# Fitting a helical minibinder to an acidic edge and an aromatic patch

How do you hold on to a surface that is both greasy and negatively charged? Our target, a peptidase inhibitor family I36 protein from Streptomyces zaomyceticus, offers aromatic rings bordered by acidic loops. A binder must cover the rings without stranding those charges away from water.

The target: MPWPPLAALAALTAAGLGLSTFLNGPDEPPASTAAGYERCAPRFVCFFSGSGGRGEMCAWEHDDAVWSEGDRACDWARKAAPRSVFDNGGADPKGFVHVAHFAANDFEDALGCVPRGARRDLALARPITSHIWATDC

The starting binder, 78 residues long: NVALEKFRYIVENIDKLTYDDIKKIFSTIDNKEIFEFEKDVKDKKEFLRALKKKLSKEDFLDFIRAFYKRMFKYMRSQ

Computed backbone of the complex, before any changes:
């Protein structure tokens, strides 16, 4: 028994975000109510506990050498690996618009690098404990 | 391994080196060797810890960005 379109509506919402380029044509309405990746404000990098920008979110404007500390501690990431990421970074005079992320504090054990504007599922869900804004991926 | 010797030289002589000296030594190591050094968890951890103690926060972050820029450049070229 296929569920009537709850999955299709959720898939359309997530597909709308994953297909935002398709739905962002000339007639795209102003920013809609946040679902998934749209929760990630401009100039932030956001990591999500679910795939496709779903679940709990942590967001940063700056580097963070220890995710579990400070005013923007990412509490859920202590126990769960992030499953997706959106680099909504803006222009930066020094080019710090990409995000490298690491399995250990203080930028040790590189896991990956997210280019500016990229929305990605993290296929190998590994704990992340630091990130740095970078000039290149 | 010549590249590993250069990283170890930096650690062993860290008190005698300025950040400019460290950058000059680092510039002599090619991108493939940087990629391979990243995989050497023990030596890399010791190296990064020594830099973190030696350098200002600004210079440490500058080095981290330069290191991974060159590593990612190598990875893209493969």
């Amino acid at each position: 028994m296929p569920w009537p379109p709850l999955a299709a509506l959720a898939a359309l919402t997530a597909a709308g975000l994953g297909l935002s380029t398709f739905l962002n044509g000339p007639d795209e309405p102003p920013a809609s109510t946040a679902a998934g990746y749209e929760r990630c404000a401009p100039r932030f990098v956001c990591f999500f506990s679910g795939s496709g920008g779903r679940g709990e979110m942590c967001a940063w404007e700056h580097d963070d050498a220890v995710w579990s500390e400070g005013d923007r501690a990412c509490d859920w990431a202590r126990k769960a690996a992030p499953r997706s990421v959106f680099d909504n970074g803006g222009a930066d005079p020094k080019g710090f618009v990409h995000v490298a992320h690491f399995a250990a504090n203080d930028f040790e054990d590189a896991l990956g690098c997210v280019p500016r504007g990229a929305r990605r599922d993290l296929a190998l869900a590994r704990p992340i404990t630091s990130h740095i804004w970078a000039t290149d991926c | 391994n010549v590249a590993l010797e250069k990283f170890r030289y930096i650690v062993e002589n860290i008190d005698k080196l300025t950040y400019d000296d460290i950058k000059k030594i680092f510039s002599t190591i090619d991108n493939k060797e940087i990629f391979e050094f990243e995989k050497d968890v023990k030596d890399k951890k010791e190296f990064l810890r020594a830099l973190k103690k030696k350098l200002s926060k600004e210079d440490f972050l500058d080095f981290i960005r330069a290191f991974y820029k060159r590593m990612f450049k190598y990875m893209r070229s493969q």

Every structure and binding effect here is predicted by computation, not measured.

The binder's helix 5 lies across the site: F60, L61, I64 and Y68 gather around target F107, while F72 rests on target A100, C113 and C137. Helix 4 faces the acidic loop spanning target D106 to D109. Each candidate alters the best binder so far, the incumbent, and is compared with it.

## K45R + K52A + F60W + F72P

K45 grazes target E108, K52 pairs with target D106, and F60 and F72 make the nonpolar contacts just described. The result is a large predicted loss, with no reliable binding arrangement. Proline disrupts helices, so P72 is a suspect, though it comes with other changes.

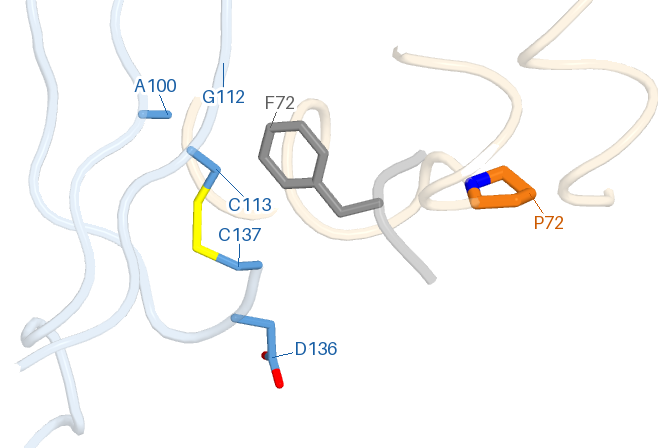
F72P on the earlier design's pose, near target A100, C113 and C137, with the old side chain gray, the new one orange and target residues blue. Each close-up shows one of several predicted models, with close polar atoms joined by dashes; the description keeps to bonds found in a majority of the models.

## K45R + K69S

K45 only brushes target E108, and K69 leans on target D136. Computed binding goes up sharply, giving us a new incumbent. R45 packs against target E108 and forms salt bridges with it and D109, while S69 still touches target D136. Binder K44 and K73 also engage target D109 and D136, respectively. Arginine's broad charged tip plausibly suits neighboring acids, but we cannot divide the credit.

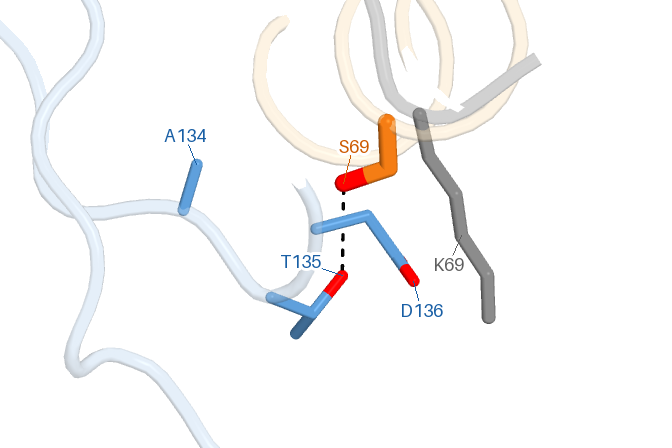
K69S beside target A134, T135 and D136.

## R49D + L61V + R65P + R76I

R49 pairs with target E108, and L61 touches target F107. R65 links target D63, F96, I132 and the W133 backbone; R76 holds target D136 and C137. This candidate is far inferior by the score and cannot be placed with confidence. Removing the arginines' charges and putting proline in helix 5 could each do damage.

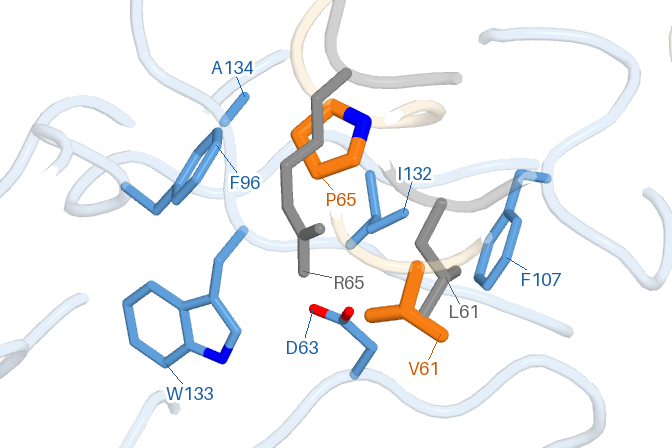
R65P + L61V near target D63, F96, F107, I132 and W133.

## R49L + K52E + R76Q

R49, K52 and R76 form salt bridges with target E108, D106 and D136, respectively. Replacing them is predicted to weaken binding greatly, and no dependable pose emerges. Lost charge pairing is the likely explanation, perhaps compounded by E52 facing an acid.

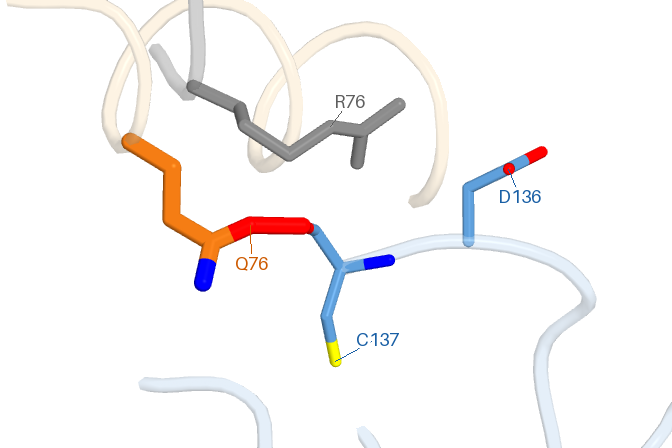
R76Q beside target D136 and C137.

## V41M + K44E + F72L

V41 skims target D109, K44 pairs with it, and F72 covers target A100, G112, C113 and C137. Computed binding drops steeply, leaving the pose uncertain. E44 may repel the acidic loop, and leucine may cover the flat patch less well than a ring.

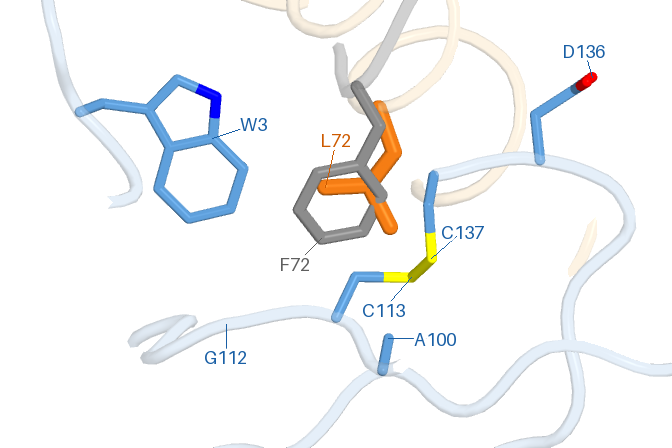
F72L near target A100, G112, C113 and C137.

## V2I + K39Q + L61E

V2 and K39 have no lasting target contact; L61 rests against target F107. We get a predicted gain, and this becomes the incumbent. I2 and Q39 stay off the interface, while E61 packs on target I132, close to the like charge of target D63. These contacts do not readily explain the gain.

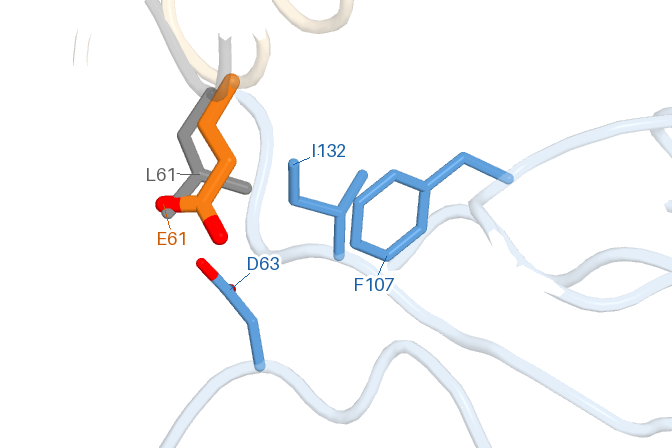
L61E among target D63, F107 and I132.

## F35I + K44Y + E61M + K73Y

F35 makes no steady target contact, K44 pairs with target D109, E61 touches target I132, and K73 grazes target D136. The set is predicted to be very harmful, with no trustworthy pose. Losing lysines beside target acids may contribute, as may disturbed packing within the binder.

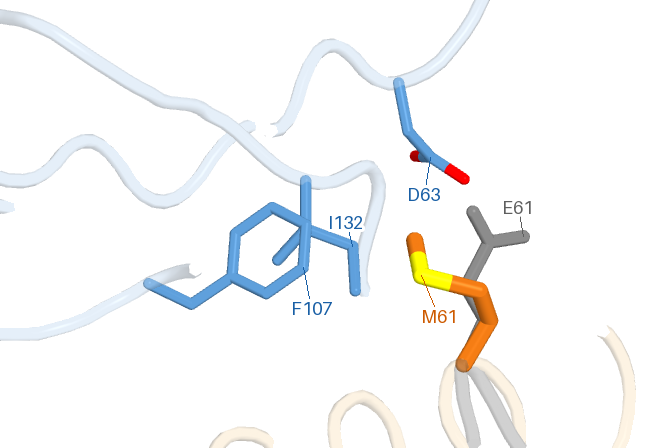
E61M near target D63, F107 and I132.

## E33D + F35Y + S69K

E33 and F35 lie off the interface; in this incumbent, S69 hydrogen-bonds to target T135 and D136. Computed binding goes down. K69 trades those bonds for a salt bridge to target D136, while D33 and Y35 remain out of contact. Adding a salt bridge evidently guarantees nothing.

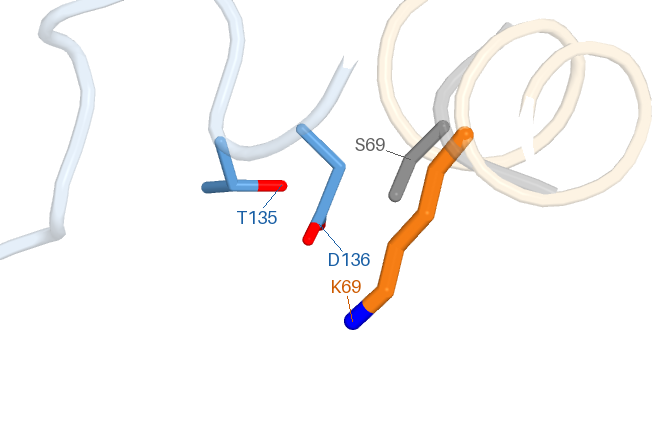
S69K beside target T135 and D136.

## S69K + R70K

Again we replace the serine bonded to target T135 and D136, now alongside R70, which has no steady target partner. The candidate is inferior by the score. K69 pairs with target D136 and K70 adds no contact, so we cannot tell which is responsible.

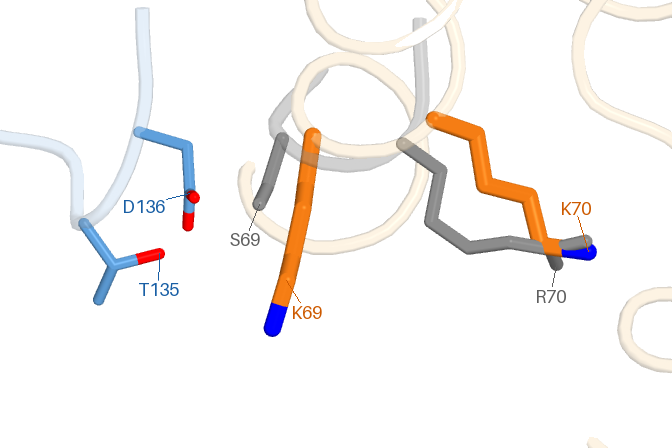
S69K + R70K, with target T135 and D136.

## D43A + S69K

D43 sits outside the interface, and S69 bonds to target T135 and D136. This is a predicted loss. A43 stays out of contact, and K69 makes the same salt bridge. Serine's hydrogen bonds may be useful in this incumbent, although S69K always has company.

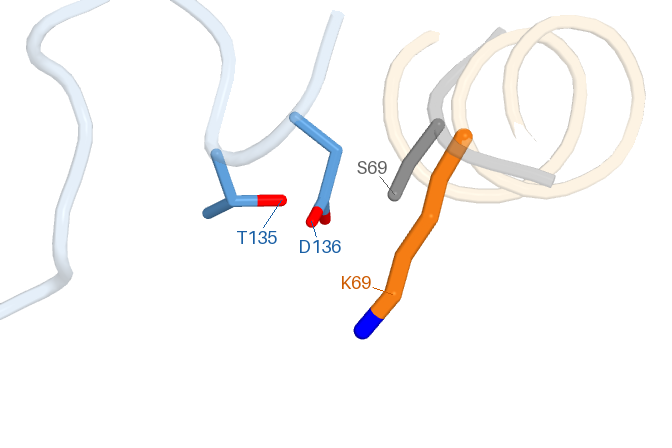
S69K next to target T135 and D136.

## R45K + S69K + M71S + F72W

R45 bridges target E108 and D109, S69 bonds to target T135 and D136, M71 brushes target A110, and F72 covers its usual patch. Computed binding falls a long way. W72 keeps the same partners and K69 pairs with target D136, but K45 loses its salt bridges and S71 its contact. Binder E38 also loses its hydrogen bond to the target A110 backbone. A looser grip on that loop seems a likely cause.

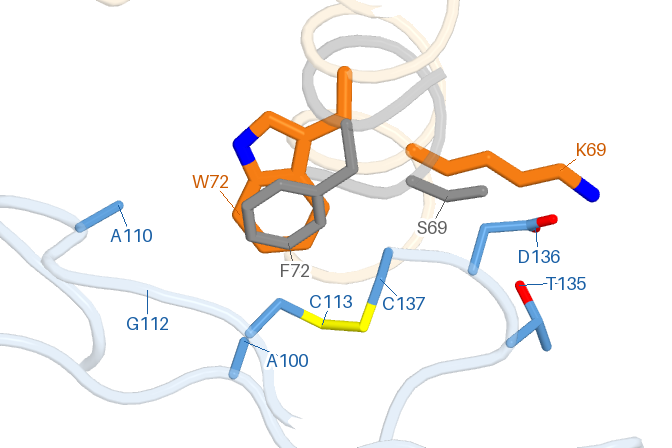
F72W + S69K near target A100, C113, D136 and C137.

## Q39K + R45K + E61L + S69K

Q39 is off the interface; R45 holds target E108 and D109, E61 target I132, and S69 target T135 and D136. These reversions are predicted to weaken binding substantially. L61 returns to target F107 and K69 pairs with target D136, but the bridges from binder positions 44 and 45 vanish. Lysine at 45 apparently cannot do arginine's job.

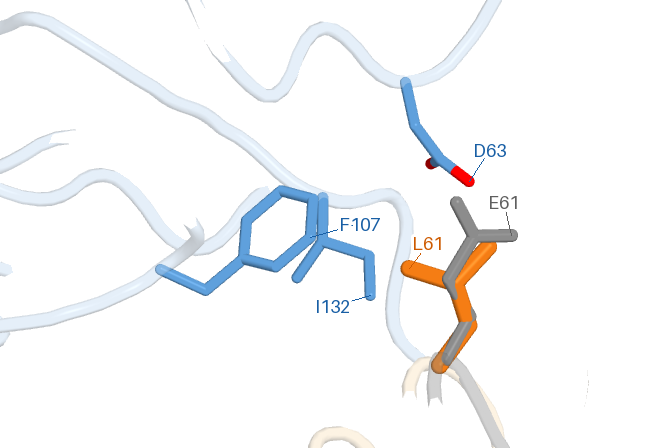
E61L among target D63, F107 and I132.

## Y19F + M71A

Y19 has no steady target contact, and M71 just reaches target A110. The predicted loss is large. Neither replacement holds the target, and binder E38 again loses its bond to target A110. Both candidates that shorten M71 lose this bond, suggesting that methionine supports the local packing, though Y19F could also matter.

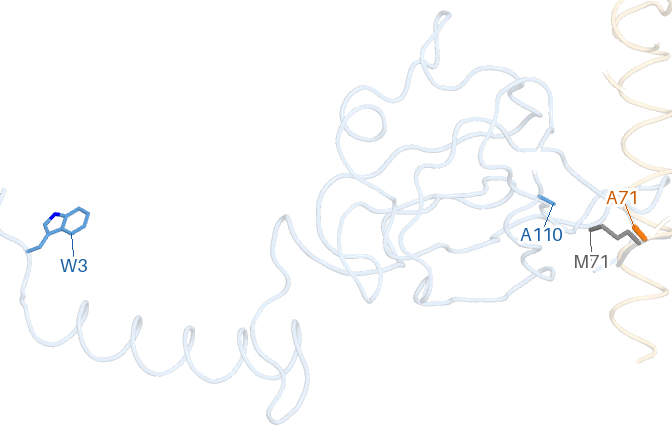
M71A near target W3 and A110.

## R49L + K52I + I64F + F72Y

R49 and K52 pair with target E108 and D106, I64 sits against target F107 and I132, and F72 covers target A100, C113 and C137. The candidate is much inferior by the score, and it docks differently. Y72 hydrogen-bonds to the target C137 backbone, but L49, I52 and F64 all lose steady contact. Lost charges and extra bulk at 64 may together dislodge the binder.

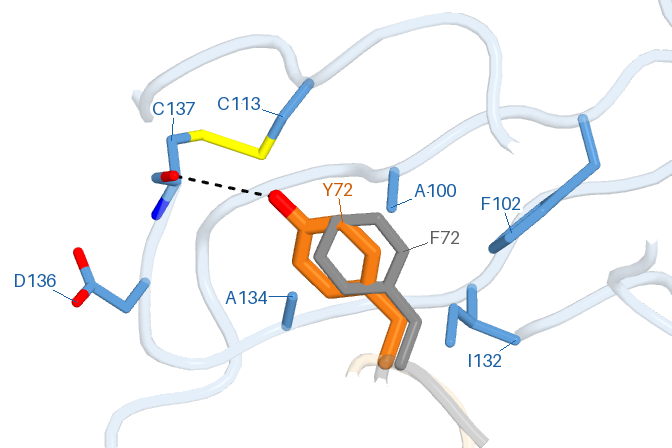
F72Y with the designs superimposed, near target A100, F102, C113 and C137.

## R8G + I10V + V41T + S69K

R8 and I10 are off the interface, V41 skims target D109, and S69 bonds to target T135 and D136. Computed binding goes up, and all these changes enter the incumbent. G8 and V10 make no steady contact, T41 still skims target D109, and K69 forms its familiar bridge. Since that bridge also accompanies losses, the other changes may help indirectly; the contacts do not show how.

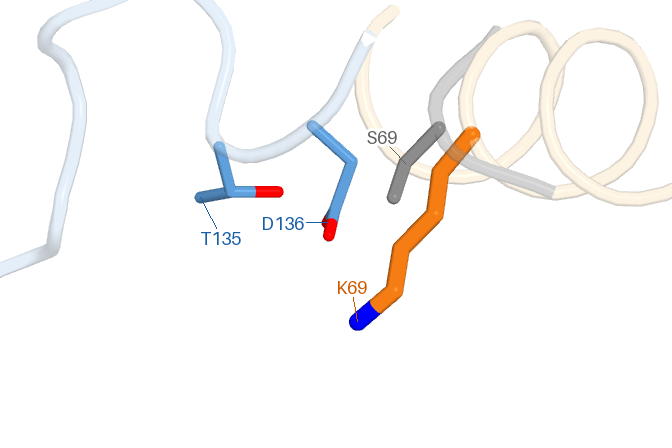
S69K alongside target T135 and D136.

## N31S + T41S + K44F + M75E

N31 and M75 lack steady target partners, T41 grazes target D109, and K44 pairs with it. The combination is predicted to be harmful. None of the replacements holds the target, and binder R45 loses its own bridge to target D109. Leaving that acid unpartnered probably contributes.

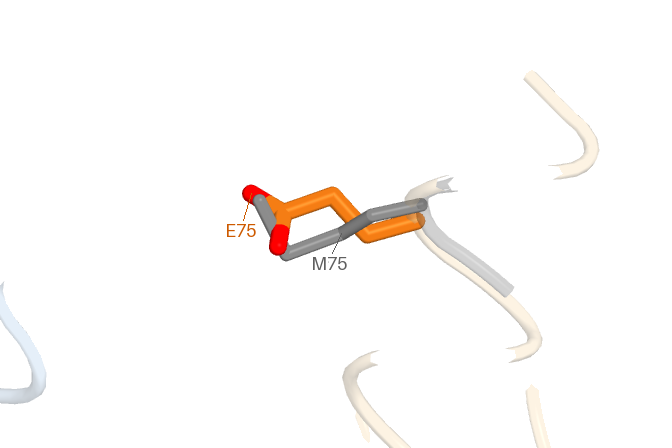
M75E, with no target residue close enough to draw.

## K44Q + R70K

K44 pairs with target D109, while R70 is off the interface. The changes are predicted to be harmless, with no clear gain, so the incumbent stays. Q44 hydrogen-bonds to target D109, including its backbone, and K70 makes no steady contact. A neutral amide can apparently stand in for the charge here.

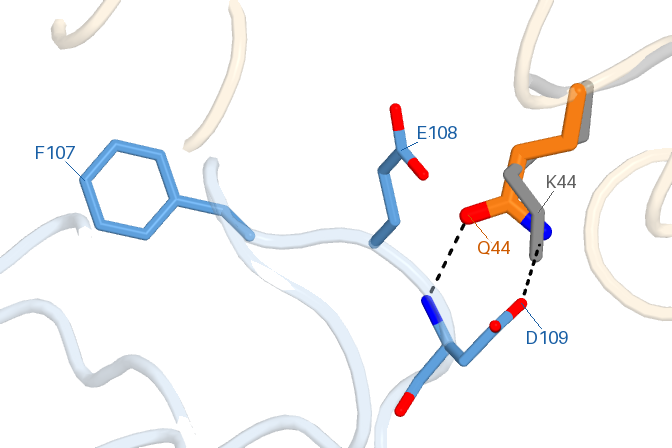
K44Q beside target F107, E108 and D109.

## F26L + K44F + R45K + E61L

F26 has no steady target contact, K44 and R45 grip the target's acidic loop, and E61 touches target I132. We see a large predicted loss. L61 moves onto target F107, F44 lets go, and K45 merely packs on target E108. Even binder R49 loses its bridge to that residue, suggesting that these charge pairs support one another.

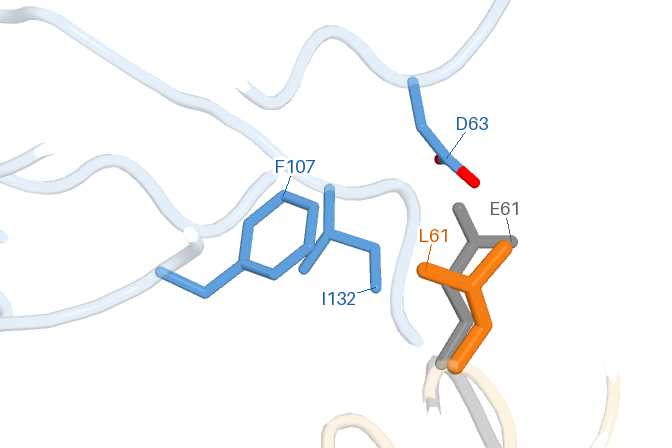
E61L near target D63, F107 and I132.

## What this target wants

The best design comes from R8G + I10V + V41T + S69K. It is far superior to the start by the score, with a confidently predicted interface, and overall carries V2I + R8G + I10V + K39Q + V41T + K45R + L61E.

Its sequence: NIALEKFGYVVENIDKLTYDDIKKIFSTIDNKEIFEFEQDTKDKREFLRALKKKLSKEDFEDFIRAFYKRMFKYMRSQ

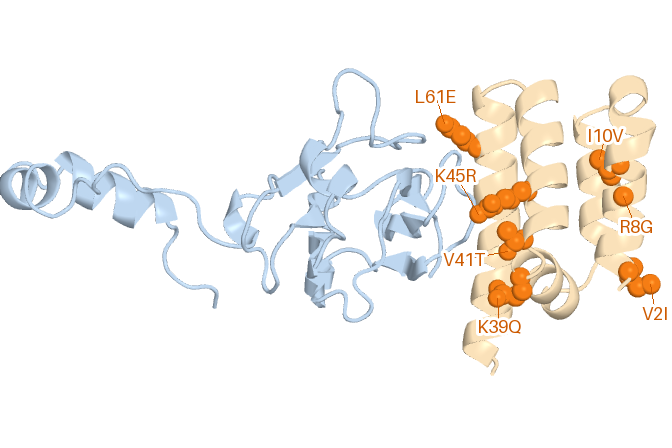
The final complex, with the target pale blue, the binder pale orange and side chains that differ from the start as orange spheres.

The predictions favor a positive helix 4 against target D106, E108 and D109: arginine at 45, supported by R49 and K52, with lysine or glutamine at 44.

On helix 5, they favor keeping F60, I64 and Y68 around target F107, and F72 over target A100, C113 and C137. R65 should remain to pair with target D63 and reach the W133 backbone, and R76 to bond with target C137. Glutamate is accommodated at 61, and both serine and lysine at 69 appear in improved designs. M71 may help binder E38 keep its bond to target A110.

The predictions disfavor proline in helix 5, a shortened side chain at 71, and acidic or nonpolar replacements for the basic residues facing the target's acids. Because the changes all come in groups, these preferences remain inferences about individual positions.